Designing a minibinder against a bacterial Rieske domain-containing protein

The starting design is a helical minibinder of 63 residues, set against a bacterial Rieske domain-containing protein.

Target sequence: MGARCSAAAVRWDAGASADVPERGRLVVDAGETSVGIFRIDGALHAYENRCAHAGGPICQGLMVPRVVELLDERRAIIGSAFDETDLNIACPWHGAEYSIRTGRHAGKPAIALRRIPVEEVGGRIYVIA

Starting binder sequence: DFRYYRIKFRRSKYLIEHYIGEDDEEAKRLLKRVEEALKKGDAKESERRIEEFWKYLYENYLQ

Predicted starting complex, target first:
Amino acid sequence: MGARCSAAAVRWDAGASADVPERGRLVVDAGETSVGIFRIDGALHAYENRCAHAGGPICQGLMVPRVVELLDERRAIIGSAFDETDLNIACPWHGAEYSIRTGRHAGKPAIALRRIPVEEVGGRIYVIA
Amino acid sequence: DFRYYRIKFRRSKYLIEHYIGEDDEEAKRLLKRVEEALKKGDAKESERRIEEFWKYLYENYLQ
């Protein structure tokens, strides 16, 4: 291991596939890393349960449809709607929102949650953390 | 960026409509304060009032 301070990633059994239904979530501990696992359109997405704003428990927040602003031809805002097919997770501490599919912050796309690799094999879910 | 604060204002209104309930007068008062800061174009105050709304939500509904 030389002088490195990093630890190798470990594959953790996070539970059954049925524990994360469509548009559902599961929060587990993968060693010292808290991980949120979400299912959107059949696919799993996993992130560290740590908000980029102040470190809050983002994965325990509210799953809410993405806000879409409606614009006219002159780019003036004429209203807003919700995209029910595109869910965000909103941090319970300060309401920072992130796309569940991408982990990117809704207002500042250079900011993102830490994505955690996730696998689904034989009806079980594994995270690599 | 005022787009971000407009999005958070609409989110806060959504939360009153779908989680908190329209009978919570304090939540509605806090939302109105967010709207006022947005209309004045005051970015720092908008952010502060959005955080006040979320603190109220967290303390009363999300713990």

All structures and outcomes here are computational predictions about the interface, not measurements.

The binder's first helix lies across target strands and neighbouring loops. Its R6 and R11 form salt bridges with target E69 and E97, while I7, R10 and Y14 cover a hydrophobic patch of target V64, P65, V67 and F82. From the third helix, W54 and Y58 rest on the target loop around P92, and binder L62 meets the target's own L62. Every mutation is in the binder, and each variant is built on and compared with the best design so far.

1. Q: What do R6F, Y58K and L62Q do together? A: The variant ranks far lower, and no reliable binding pose emerges. It gives up the arginine that pairs with target E69 and puts polar side chains where hydrophobic ones covered target P92. Any of these changes could be responsible.

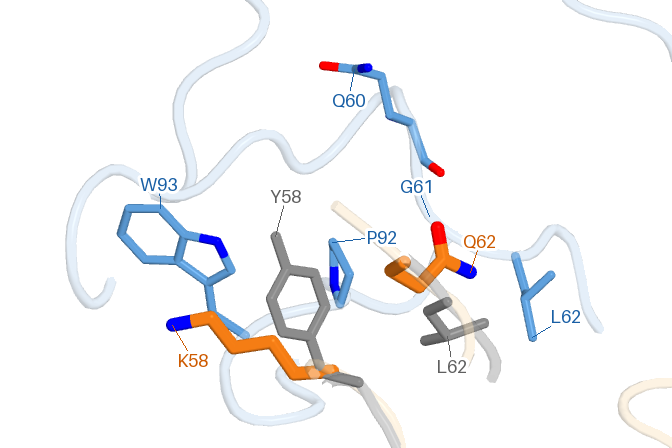
L62Q and Y58K near target L62, P92 and W93, with old side chains in gray, new ones in orange and target residues in blue. Only one of the repeated predictions is pictured each time, with dashes for its possible hydrogen bonds; the text goes by what most predictions agree on, which may be fewer bonds.

2. Q: How does a variant with R6H, R10K and Y58M fare? A: Predicted affinity falls sharply. H6 reaches neither target E69 nor I77, K10 keeps its packing but drops the hydrogen bond to target S80, and M58 touches target W93 without P92. Binder K8 also loses its hydrogen bond to the target H94 backbone.

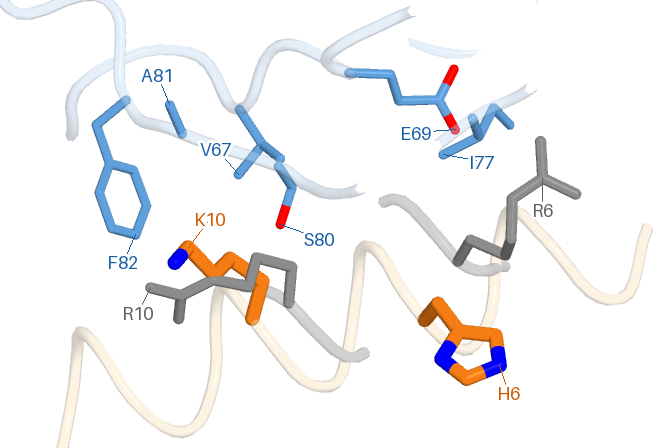
R10K and R6H with target V67, E69, I77 and S80.

3. Q: What follows from R3F and L15Q? A: The pair is predicted to impair binding severely, leaving the pose uncertain. Binder R3 only grazed target E69 and A106, while L15 lay against target L62. Losing a positive charge near E69 or a hydrophobic contact may matter, but such modest contacts do not readily explain so large a drop.

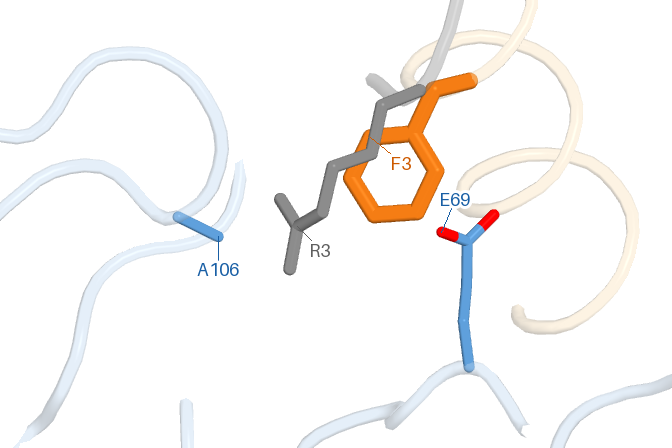
R3F beside target E69 and A106.

4. Q: What happens with Y4W, R10E and Y14W, all in the first helix? A: This variant outperforms the start in silico and becomes the best design so far. W4 gives up tyrosine's hydrogen bond to target H105 but keeps packing there and on G107, and spreads onto A96, E97 and A106. E10 retains the hydrogen bond to target S80 while releasing F82, W14 keeps tyrosine's partners, and binder K8 now touches target G95. The broader ring at position 4 is a plausible cause, though no mutation is tested alone.

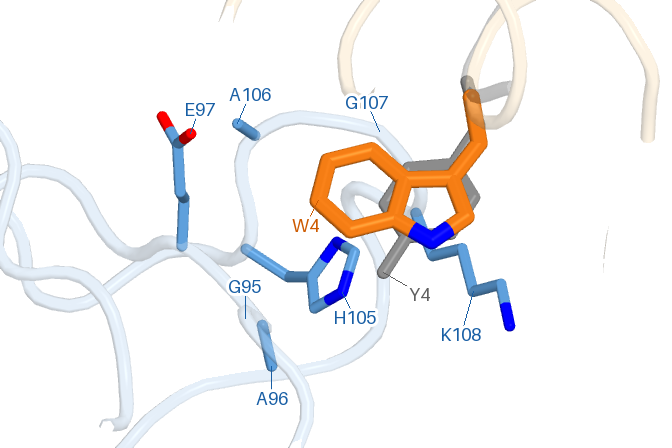
Y4W among target A96, E97, H105, A106 and G107.

5. Q: What is the effect of R3K, E10H and R11Q? A: A large predicted loss results. K3 lacks the salt bridge that R3 makes with target E69 in the best design so far, and Q11 offers target E97 only a neutral hydrogen bond. H10 preserves glutamate's contacts, so weaker charge pairing is the likelier cause, even though binder K8 picks up a salt bridge to target E97.

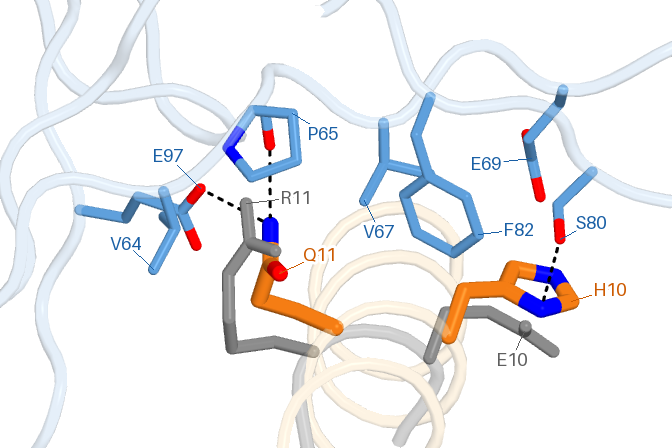
R11Q and E10H with target V64, P65, V67, S80 and E97.

6. Q: Where do K8E and L62V leave the design? A: It underperforms badly in silico. E8 loses the hydrogen bond to the target H94 backbone and brings a negative charge near target E97, which probably repels it. The shorter V62 no longer holds target L62 or P92, and binder W4 slips off target E97.

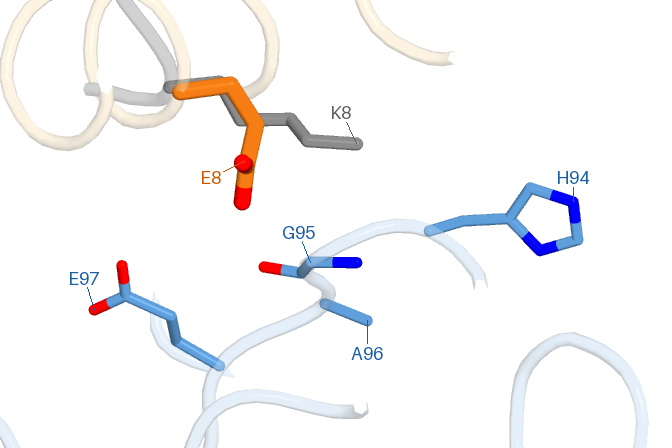
K8E near target H94, G95 and E97.

7. Q: How do R11M, W14K and W54K play out? A: Predicted affinity drops steeply, with no dependable pose. Methionine cannot form a salt bridge with target E97, and the lysines replace broad rings that covered the target's P65 and P92 regions. Several likely anchors go at once, so their shares cannot be separated.

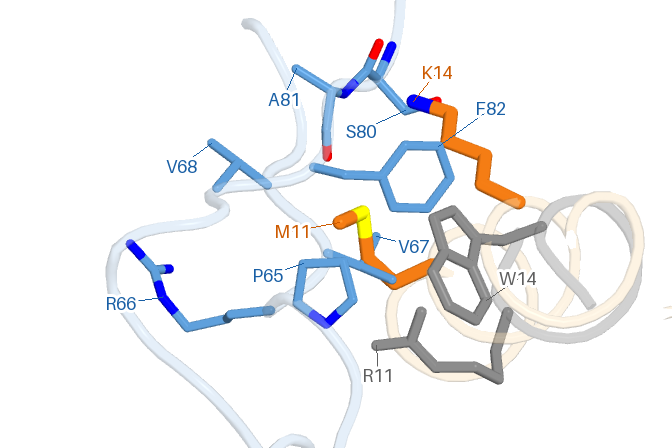
R11M and W14K, with the variant laid onto the earlier design's pose, near target P65, V67 and F82.

8. Q: What comes of I7V, E10Q and W54R? A: The design ranks much lower. V7 and Q10 keep their predecessors' partners, while R54 trades packing on target P92 for a hydrogen bond to its backbone. Binder W4 also loses target A96 and E97, and K8 loses target G95. A flat ring may suit the proline better than a flexible, charged chain.

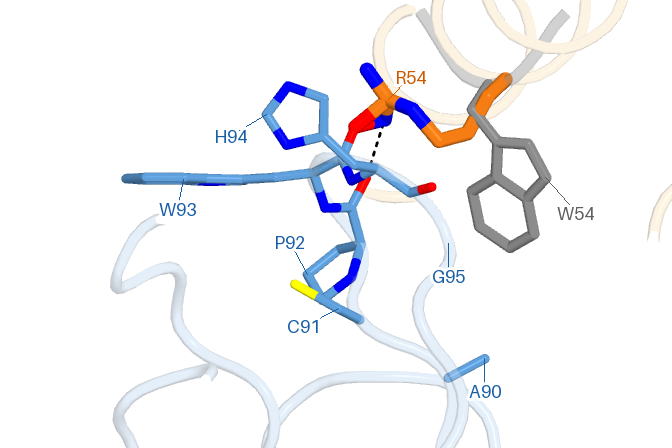
W54R against target P92, H94 and G95.

9. Q: What do Y58D and L62I bring? A: They are predicted to impair binding. I62 keeps leucine's contacts with target L62 and P92, and binder E51 gains one with target H94. The short, charged D58 touches target P92 but misses W93, which points to the lost aromatic packing as the cost.

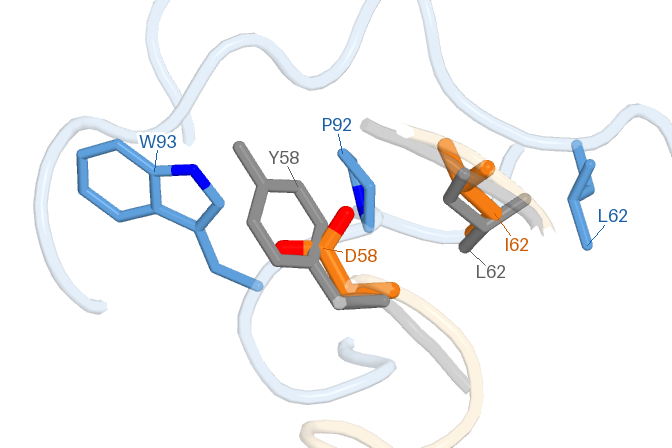
L62I and Y58D with target L62, P92 and W93.

10. Q: How does the design respond to R6A and Y58W? A: Its predicted affinity falls a long way. W58 still packs on target P92 and W93, but alanine leaves target E69 and I77 without their arginine partner. That seems the main cost, and new packing of binder R3 on target E69 does not make up for it.

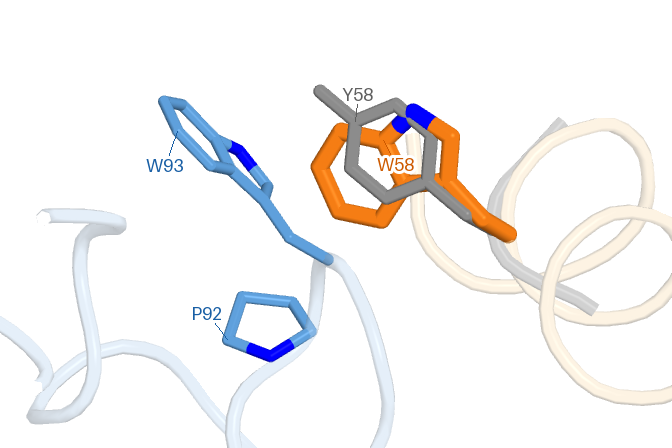
Y58W beside target P92 and W93.

11. Q: What results from R6E, R11K and L62F? A: The predicted loss is large, and the binder finds no convincing placement. E6 would face target E69 with a like charge. K11 stays positive but lacks arginine's reach and spread of hydrogen bond donors, and F62 adds bulk near target P92. Without a pose, these explanations stay tentative.

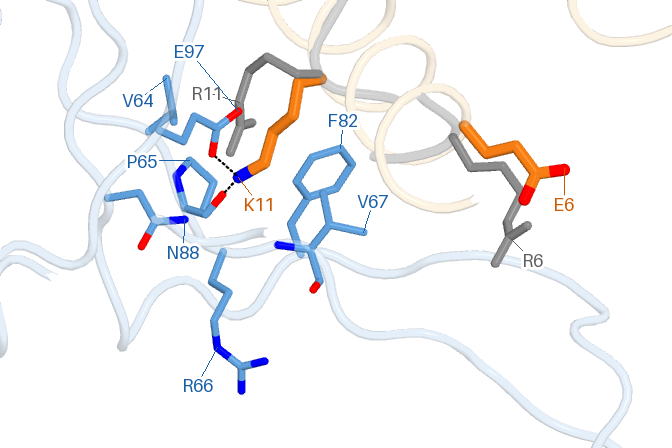
R11K and R6E, with target V64, P65, V67 and E97 drawn.

12. Q: How do E10F and Y19W compare with the best design so far? A: They underperform in silico. F10 extends onto target A81 and F82 but cannot hydrogen bond to S80, while binder W14 loses target V64 and P65, perhaps crowded by the new ring. W19 leaves target L62. New polar contacts, from binder K8 to target E97 and binder E51 to target H53, do not compensate.

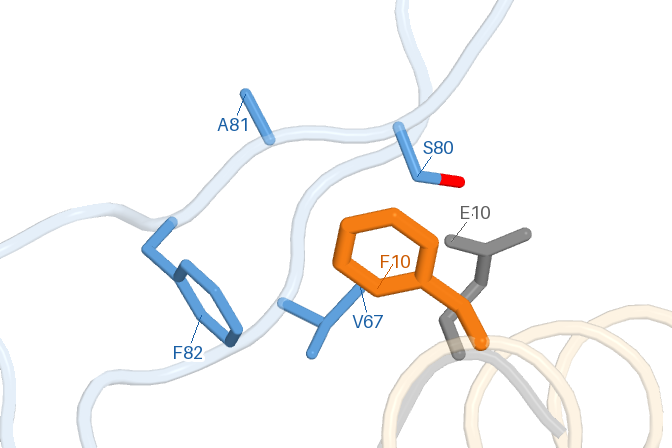
E10F against target V67, S80, A81 and F82.

13. Q: What is the result of K8R and K55R? A: Predicted affinity rises, and both mutations are carried forward in the new best design so far. R8 keeps the hydrogen bond to the target H94 backbone but no longer packs on G95. Position 55, in the third helix, has no lasting target contact before or after. The contacts do not explain this gain.

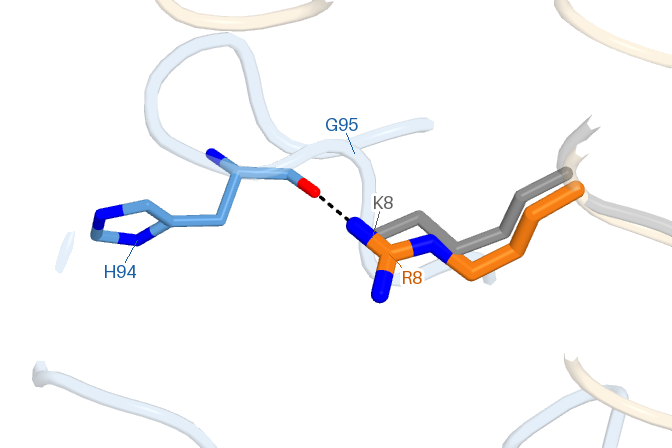
K8R near target H94 and G95.

14. Q: What happens with Y19E and Y58H? A: This variant ranks lower. E19 abandons target L62, and the smaller H58 keeps target P92 but not W93. Both changes probably leave hydrophobic target surface less well covered.

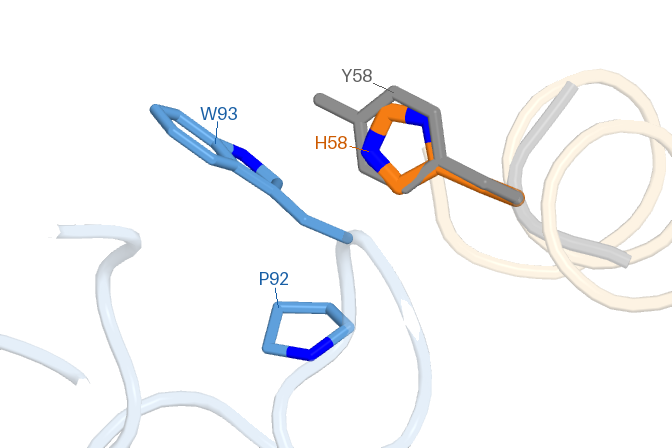
Y58H with target P92 and W93.

15. Q: How do R3H, R6T and L62A fare? A: They are predicted to impair binding greatly. H3, like R3 in the best design so far, only brushes target E69. T6 loses target E69 and I77, and A62 loses target L62 and P92, apparently because both side chains are too short.

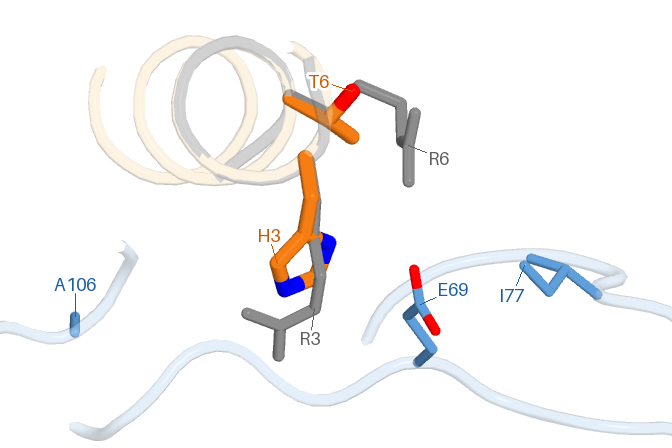
R3H and R6T near target E69, I77 and A106.

16. Q: What do D1E, E10A and R11E do? A: The outcome is a large predicted loss. Position 1 stays clear of the target, and A10 forfeits the hydrogen bond to target S80. E11 loses target V64 and the P65 backbone, and probably repels target E97. Binder R8 shifts from target H94 to G95 and E97, while W4 loses target A96 and W14 loses target V64.

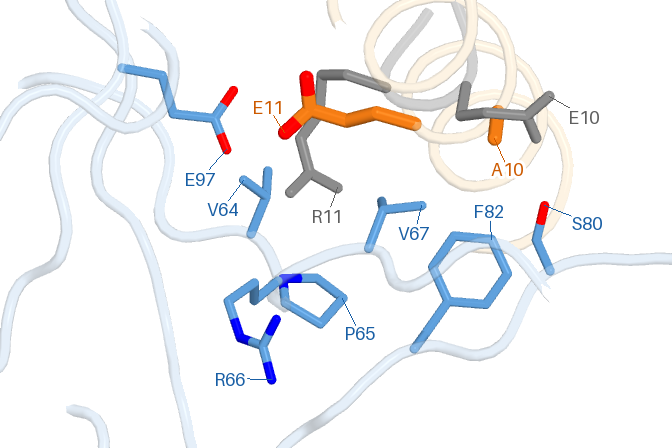
R11E and E10A with target V64, P65, V67, S80 and E97.

The best design overall comes from variant 13. It carries Y4W, K8R, R10E, Y14W and K55R, outperforms the start in silico and has a confidently predicted interface.

Final binder sequence: DFRWYRIRFERSKWLIEHYIGEDDEEAKRLLKRVEEALKKGDAKESERRIEEFWRYLYENYLQ

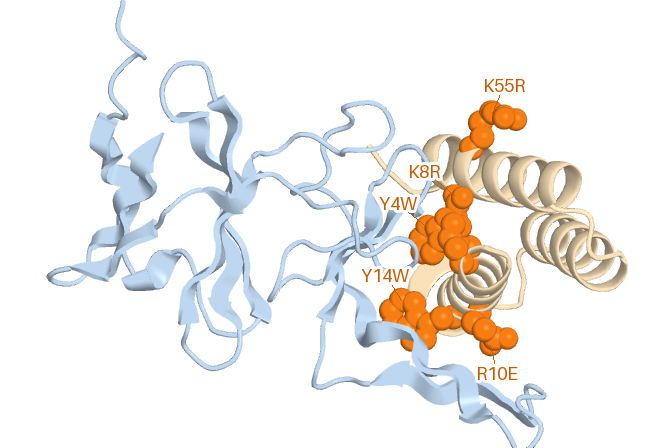
The whole final complex, with the target in pale blue, the binder in pale orange and side chains that differ from the start as orange spheres.

What does this target want from a binder? Since mutations always came in groups, each preference is an inference. The predictions favor arginine at binder positions 6 and 11, pairing with target E69 and E97; every variant replacing either ranks far lower. They also favor a positive hydrogen bond donor at 8 for the target H94 backbone, and a polar partner such as E10 for target S80.

Around these, the predictions favor broad hydrophobic cover: binder W4 over target A96 and H105 to G107, I7 on target V67, and W14 on target V64, P65 and F82. Binder W54 and Y58 cover the target's P92 loop, with binder Y19 and L62 against target L62. They disfavor acidic residues at binder 6, 8 or 11, charged replacements for the rings at 54 and 58, and side chains at 6 or 62 too short to reach the target.